User: The target is a WYL domain-containing protein from Actinomycetes: MNTWPCQAEVILDRPAHEVIPYVRDGLVEALDSSRSRLQLGAWSWAGLAATLARWDADIEVVSPAELRAAFADLADRAKRAAGSGPAVRPLGE

The starting antibody Fv, with each chain numbered sequentially, is: VH: QVQLQQSGPEVVKPGASVKMSCKASGYTFTKYLMHWVRQKPGQGLDWIGYIYIQYGYTDYDEKFKGKATLTSDTSTSTAYMELSSLRSEDTAVYYCARGSNVVQVTRRFDYWGQGTLVTVSS VL: DIVMTQSPDSLAVSLGERVTMNCKSSQSLLDDLNRRNYLAWYQQKPGQSPKLLIYWASTRESGVPDRFSGSGSGTDFTLTISSVQAEDVAVYYCQQYDDGITFGGGTKLEIK

Modelled complex:
């Protein structure tokens, strides 16, 4: 019985045997020899996206849209960290 | 109804190997991890390792690497553990255990076999 | 490795008494992202295999009587039996499943 407010289904470009050791609670199914389907939850969408981003692999969000939005936000932060960031913040704050 | 039926007790000499079984019924065998746990006489519980049945992937606690080998036979819904180079300190009850229902990759154990007693004596 | 320490080692109580027993981990079992404590409690009656009682520190497994409850978070956890019955004679183990799998040493409950 899961009580997480944020629950998602994703496809991760990793074989299931590489994923299972790092999942403490959730569903991991092999989609094929190189990809896994995961059903996981968290208390925040940003947290769930960050958890999934730990794998150095492509991720497809099957559901829901809130997780896609969280990945978009994460991509913006990652782009700024790489030095392609937004306009300079105002001084005097 | 989920059941895990383990093979009967074994008495072996030091240096021998033993292979025990855990026959599963009442659920989709290939979709779950099967864990193994040791309990020495009068002592607590030690996790040994698991096998992901569908792929044969295994992981072991460090102290059981080289000692335990986990395998399975999906046609008979049976998991196996082989223990090698047995010593008197390996005398214990060995349990198979499944993760909680509906969750494939969980490290808490909702169903346990009845245990297999292995006695190592000269 | 996360070390699990249970106390007391044993206790004896009268039927109907409230019992508490403790489990302490060497590091926090709380996952900040999903707000779960990866701690379970097991009951092992004499001559039997362990039986899951509680998971996520406080969630009762299906079929476990309401007199069993778990509480605590982080590093300190408690199993409570609100009114001990004769069939509760057992050793109780806590288990962490946050990083690897380790068990506590057990607390033996007896009826005096």
């Amino acid at each position: 019985m899961n009580t997480w407010p944020c629950q998602a289904e994703v496809i991760l470009d990793r074989p299931a045997h590489e994923v299972i050791p790092y999942v403490r609670d959730g569903l991991v199914e092999a989609l094929d020899s190189s990809r896994s389907r995961l059903q996981l939850g968290a208390w925040s969408w940003a947290g769930l996206a960050a958890t999934l981003a730990r794998w150095d692999a492509d991720i497809e969000v099957v559901s829901p849209a809130e997780l896609r939005a969280a990945f978009a936000d994460l991509a913006d932060r990652a782009k700024r960290a790489a030095g392609s960031g937004p306009a300079v913040r105002p001084l005097g704050e | 109804q989920v059941q895990l039926q383990q093979s009967g007790p074994e008495v072996v000499k030091p240096g021998a190997s033993v292979k025990m079984s855990c026959k599963a019924s009442g659920y989709t065998f290939t979709k779950y991890l099967m864990h193994w746990v040791r309990q020495k006489p009068g002592q607590g519980l030690d996790w040994i390792g698991y096998i992901y049945i569908q792929y044969g992937y295994t992981d072991y606690d460090e102290k059981f690497k080289g000692k335990a080998t986990l395998t399975s036979d999906t046609s008979t819904s049976t998991a196996y553990m082989e223990l090698s180079s047995l010593r008197s300190e390996d005398t214990a009850v060995y349990y198979c255990a499944r993760g909680s229902n509906v969750v494939q990759v969980t490290r808490r154990f909702d169903y346990w076999g009845q245990g297999t007693l292995v006695t190592v004596s000269s | 490795d996360i070390v699990m320490t249970q106390s007391p080692d044993s206790l004896a109580v009268s039927l109907g008494e409230r019992v508490t027993m403790n489990c302490k981990s060497s590091q926090s079992l709380l996952d900040d992202l999903n707000r779960r404590n990866y701690l379970a409690w097991y009951q092992q009656k004499p001559g039997q295999s362990p039986k899951l009682l509680i998971y996520w520190a406080s969630t009762r497994e299906s079929g476990v009587p309401d007199r069993f409850s778990g509480s605590g978070s982080g590093t300190d956890f408690t199993l409570t039996i609100s009114s001990v019955q004769a069939e509760d004679v057992a050793v109780y183990y806590c288990q962490q499943y946050d990083d690897g799998i380790t068990f506590g040493g057990g607390t033996k409950l007896e009826i005096k």

Expert: The structures and binding outcomes here are all predictions, with no measurements behind them.

User: Heavy-chain H:Y52 touches target I20 and hydrogen-bonds to V28's backbone, while H:Y57 rests on H17 (unprefixed residues are the target's). Could Y to W at position H:52 and Y to L at H:57 give the binder a tighter hold?

Expert: No, a looser hold is predicted. The mutant has no reliable bound arrangement, so contacts cannot explain why.

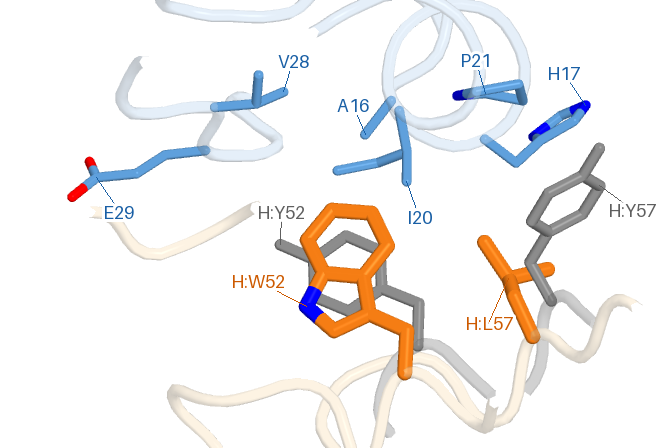
Y to W at H:52 and Y to L at H:57 near H17, I20 and V28, with old side chains gray, new ones orange and target residues blue. Only one of the repeated predictions is pictured each time, with dashes for its possible hydrogen bonds; the discussion ignores those that don't recur across predictions.

User: H:V105 nestles against I20, V23 and V28, and H:T106 grazes R24 and D25. How would binding shift with V to R at position H:105 and T to I at H:106?

Expert: It would likely weaken. No dependable complex emerges, though charged arginine plausibly suits that hydrophobic patch poorly.

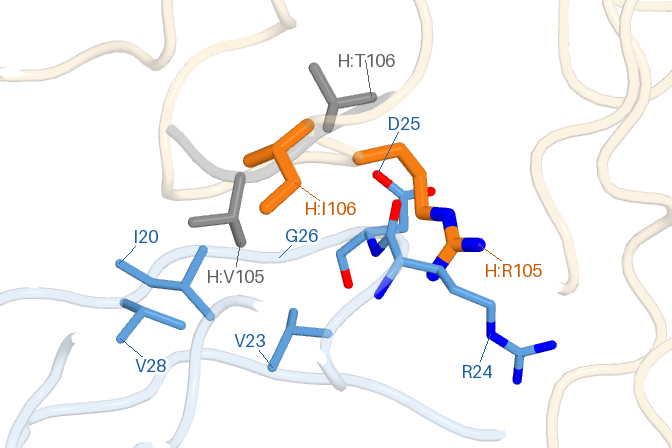
V to R at H:105 and T to I at H:106, overlaid on the parent's pose near I20, V23 and R24.

User: Light-chain L:R36 contacts W4 and forms a salt bridge with D25. Would R to Y at position L:36, Y to M at H:52 and T to D at H:106 make binding worse or better?

Expert: Worse, in the prediction. The mutant's placement is uncertain, but removing a positive charge and adding a negative one near D25 could be unfavorable.

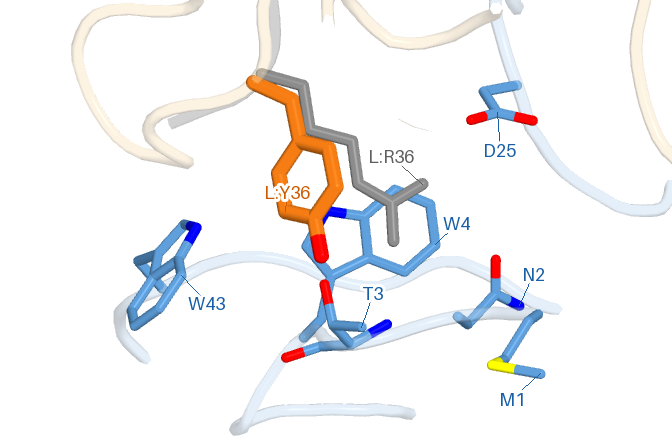
R to Y at L:36, overlaid on the parent's pose near W4 and D25.

User: Returning to the tyrosines on I20 and H17, could Y to W at position H:52 with Y to K at H:57 tighten the hold?

Expert: No, it probably loosens, again without a trustworthy structure. Tryptophan is a suspect, though never changed alone. The starting design remains the parent sequence.

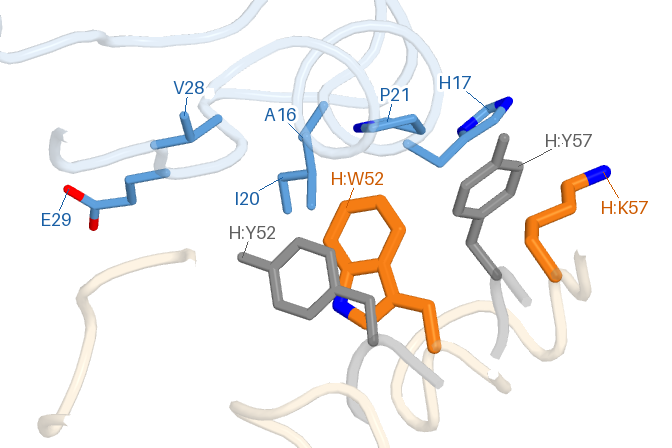
Y to W at H:52 and Y to K at H:57 near H17, I20 and V28.

User: H:Q104 lies against L27, while L:N34 touches W4 and makes backbone hydrogen bonds to W4 and W43. How would binding respond to Q to Y at position H:104 and N to T at L:34?

Expert: It would probably strengthen, and this mutant becomes the parent sequence. H:Y104 covers D25 and G26, and L:T34 keeps the old contacts. A ring may fit well over glycine, and branched threonine may steady its loop, but their contributions cannot be separated.

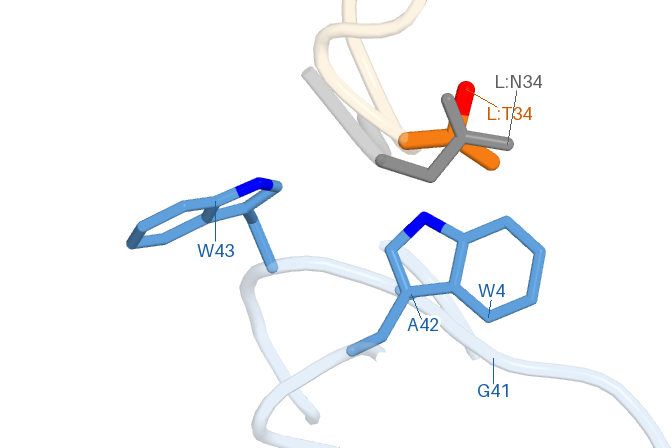
N to T at L:34 beside W4 and W43.

User: H:Y55 touches A30 and bonds to its backbone, and L:D98 pairs with R24. Would Y to W at position H:55 and D to Y at L:98 make a worse or better binder?

Expert: Better, as modelled, so both carry forward. H:W55 loses the hydrogen bond but spans A30 and D32. L:Y98 trades the salt bridge for packing and a backbone hydrogen bond with R24, whose flat charged group may welcome an aromatic neighbor.

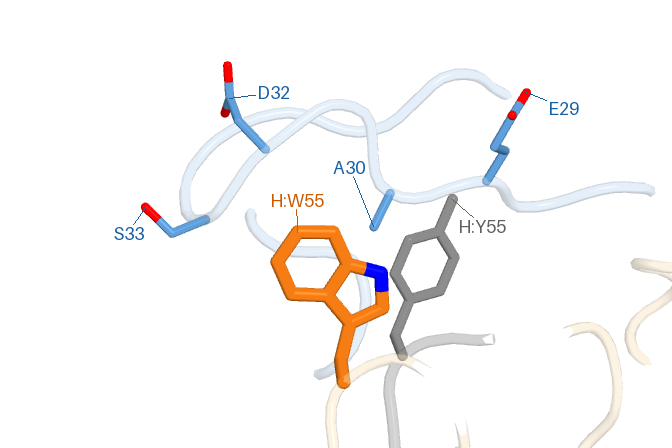
Y to W at H:55 near A30 and D32.

User: H:V103 only brushes G26 and L27. Could V to R at position H:103, with W to K at H:55 over A30 and D32, tighten the hold?

Expert: No, the predicted hold stays similar, and the parent sequence is kept. H:R103 settles against G26 and L27, while H:K55 retains only A30, so gain and loss may cancel.

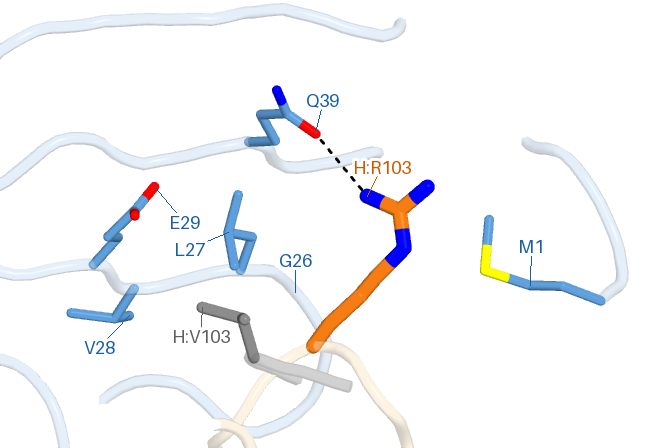
V to R at H:103 beside G26 and L27.

User: How would binding shift with Y to L at position H:57, which rests on H17, and T to A at H:106, which skims R24 and D25?

Expert: It would likely weaken. H:L57 scarcely reaches A16 and H17, and H:A106 just grazes R24, suggesting that the smaller side chains leave this surface less well covered.

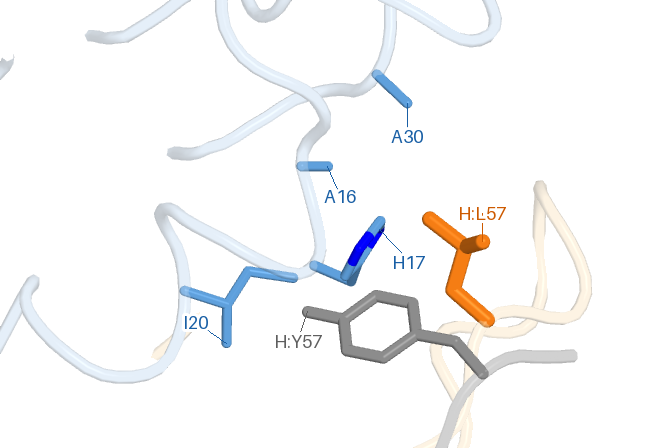
Y to L at H:57 near A16 and H17.

User: H:Y52 now contacts A16 and I20, and L:T34 holds W4 and W43. Would Y to W at position H:52 and T to N at L:34 be worse or better?

Expert: Far worse, by prediction. H:W52 adds H17, L:N34 keeps the same partners, and H:W55 loses D32. The larger ring may disturb its loop, or threonine's shape may be missed, but the contacts hardly explain so large a drop.

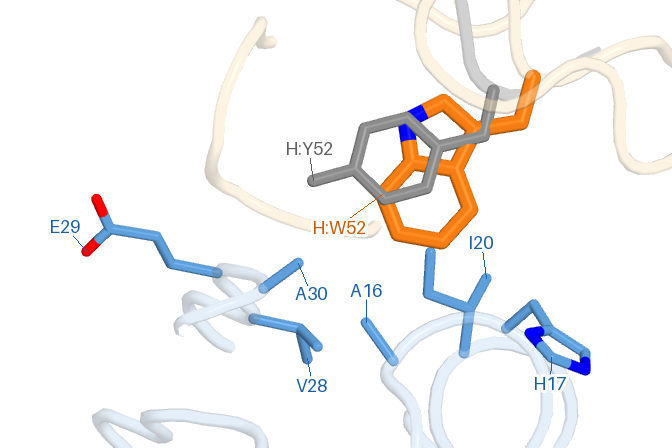
Y to W at H:52 beside A16, H17 and I20.

User: H:Y104 now covers G26 and L27, and L:Y97 lightly touches R24. Could Y to Q at both positions give a tighter hold?

Expert: No, a much looser one is expected. H:Q104 keeps only L27, L:Q97 has no lasting contact, and L:W56 loses its hydrogen bond to D25. Either ring may help organize the interface around R24 and D25.

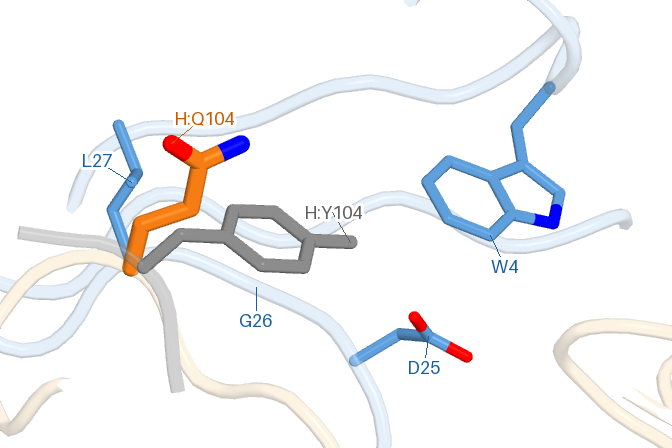
Y to Q at H:104 near G26 and L27.

User: H:R108 forms a salt bridge with D25, and L:Y98 lies against R24. How would binding change with R to S at position H:108 and Y to R at L:98?

Expert: It would likely weaken. H:S108 no longer reaches the target, and L:R98 keeps the backbone bond but puts positive charge beside R24. Both plausibly spoil the charge match.

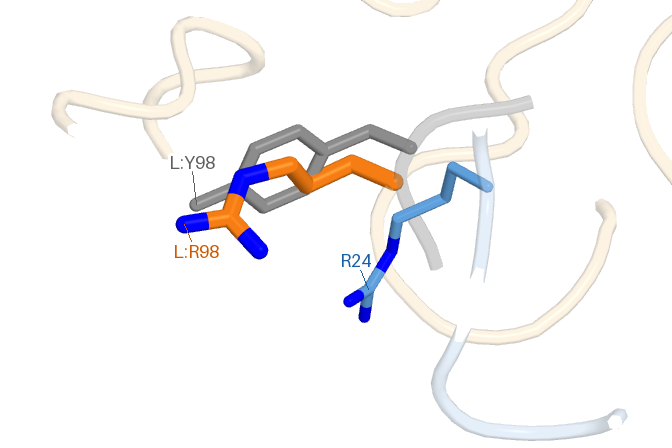
Y to R at L:98 beside R24.

User: L:D31 pairs with R24, L:Y97 grazes it, and L:T34 bonds to W4 and W43. Would D to E at position L:31, T to V at L:34 and Y to G at L:97 be worse or better?

Expert: Worse, as computed. L:E31 preserves the salt bridge and L:G97 stays marginal, while L:V34 loses the hydrogen bond to W4. Threonine's missing hydroxyl could matter, as could glycine's flexibility.

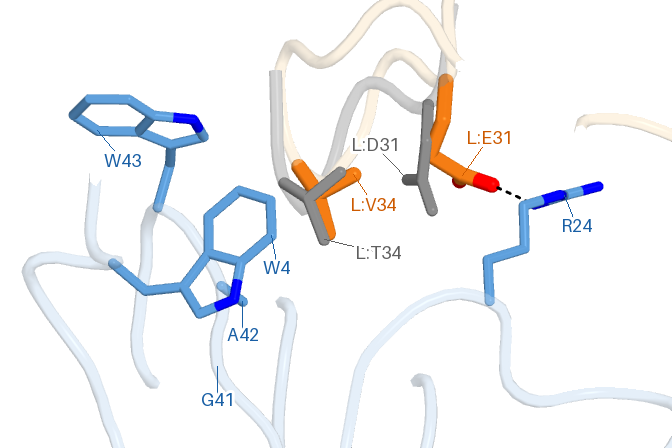
T to V at L:34 and D to E at L:31 near W4, R24 and W43.

User: H:R107 hydrogen-bonds to the backbone of I20 and V23. Could R to K at position H:107, plus Y to D at H:57 against H17, tighten the hold?

Expert: No, it probably stays similar, and neither is adopted. H:D57 still contacts H17, and H:K107 bonds to the backbone of I20, P21 and V23. Either positive donor apparently suits these carbonyls.

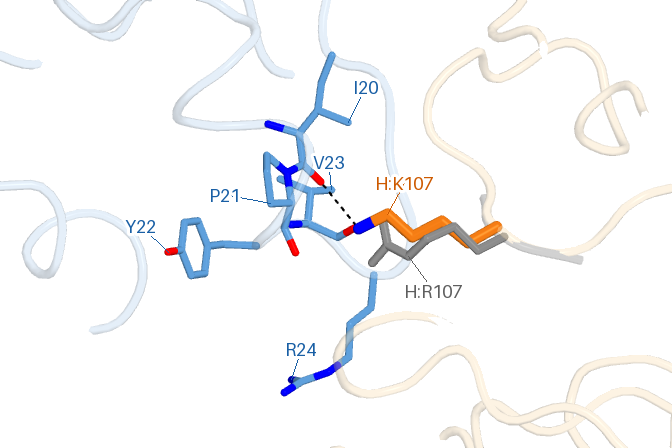
R to K at H:107 near I20, P21 and V23.

User: How would binding shift with T to N at position L:34, on W4 and W43, and Y to R at L:98, on R24?

Expert: It would likely weaken greatly. Both keep their contacts, but L:R98 may repel R24, and L:L33 loses L48. Both mutants restoring asparagine fare far worse, which hints that threonine matters without isolating it.

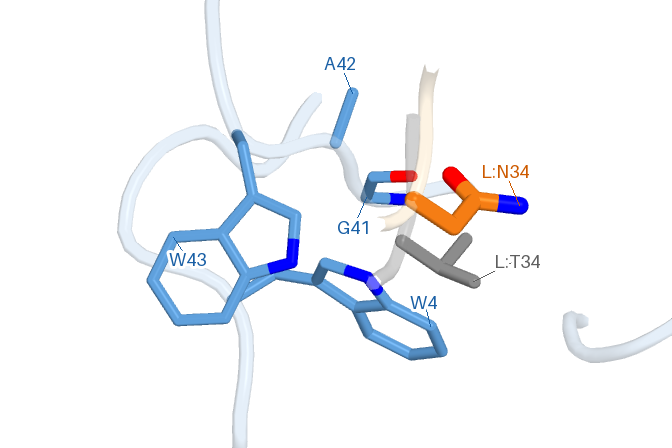
T to N at L:34 beside W4 and W43.

User: H:Y52 covers A16 and I20, H:Y57 meets H17, and L:Y38 touches R24 and D25. Would Y to A at position H:52, Y to S at H:57 and Y to F at L:38 be worse or better?

Expert: Predicted binding is far worse. H:S57 and L:F38 retain their partners, but H:A52 hardly reaches I20. Lost hydrophobic packing is a likely contributor, even though H:W55 picks up A16 and I20.

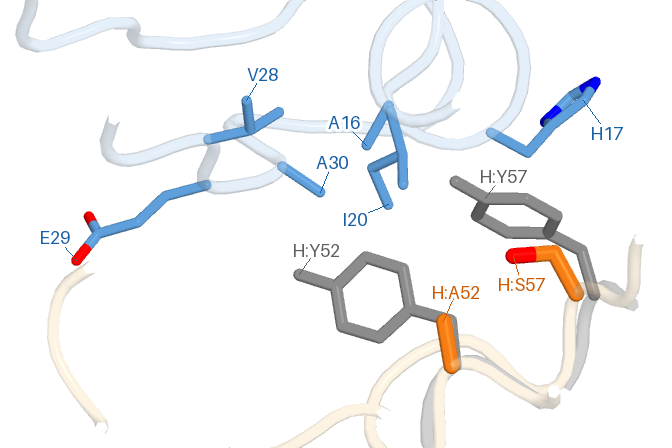
Y to A at H:52 and Y to S at H:57 near A16, H17 and I20.

User: H:W55 spans A30 and D32, H:V103 brushes G26 and L27, and L:L30 has no regular target partner. Could W to Y at position H:55, V to H at H:103 and L to F at L:30 tighten the hold?

Expert: Yes, a tighter hold is predicted, and all three are kept. H:Y55 touches E29 and A30 and regains its bond to A30's backbone. H:H103 lies against L27 and E29, pairing backbone to backbone with V28, while L:F30 stays off the target. Closer engagement of this strand may explain the gain, though no substitution is isolated.

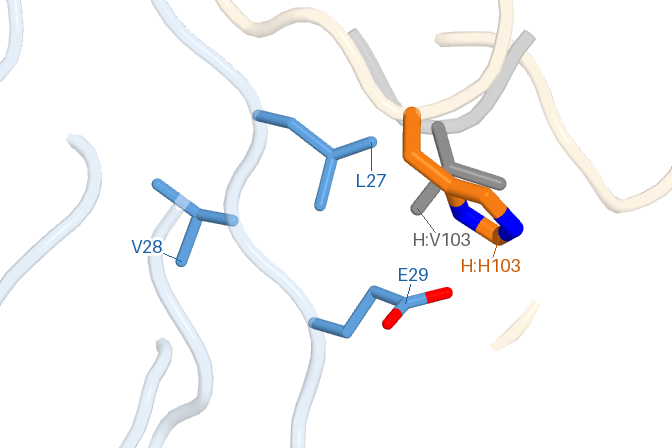
V to H at H:103 beside L27, V28 and E29.

User: Which design is best overall?

Expert: That last mutant, with a confidently modelled interface and far better predicted binding than the start: VH: QVQLQQSGPEVVKPGASVKMSCKASGYTFTKYLMHWVRQKPGQGLDWIGYIYIQYGYTDYDEKFKGKATLTSDTSTSTAYMELSSLRSEDTAVYYCARGSNVHYVTRRFDYWGQGTLVTVSS VL: DIVMTQSPDSLAVSLGERVTMNCKSSQSLFDDLTRRNYLAWYQQKPGQSPKLLIYWASTRESGVPDRFSGSGSGTDFTLTISSVQAEDVAVYYCQQYYDGITFGGGTKLEIK

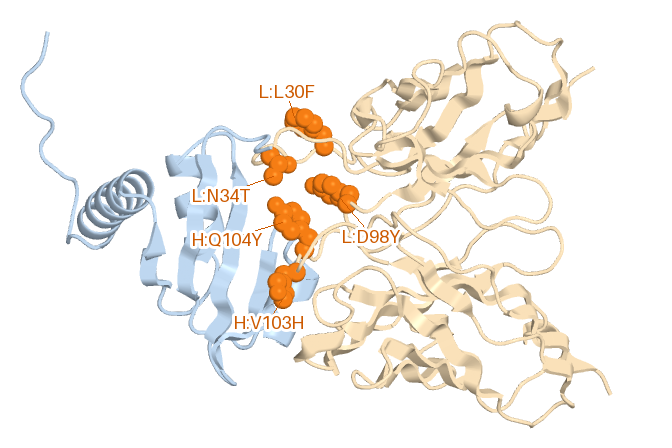
The final complex, with the target pale blue, the binder pale orange and side chains differing from the start as orange spheres.

User: What does this target want from a binder?

Expert: The predictions favor hydrophobic cover for I20 from H:Y50, H:Y52 and H:V105, with a positive donor at H:107 for the nearby backbone. Along G26 to A30, they favor rings at H:Y55, H:H103 and H:Y104, supported by hydrogen bonds to the target's backbone. R24 and D25 suit acidic L:D31 and aromatic L:Y38, L:W56 and L:Y98, while the W4 and W43 region suits hydrophobic L:L33 and small, polar L:T34.

Since substitutions always come in groups, the warnings are tentative: avoid replacing H:Y52 or L:T34, putting charge at H:105, placing arginine at L:98 beside R24, or stripping positive charge from around D25.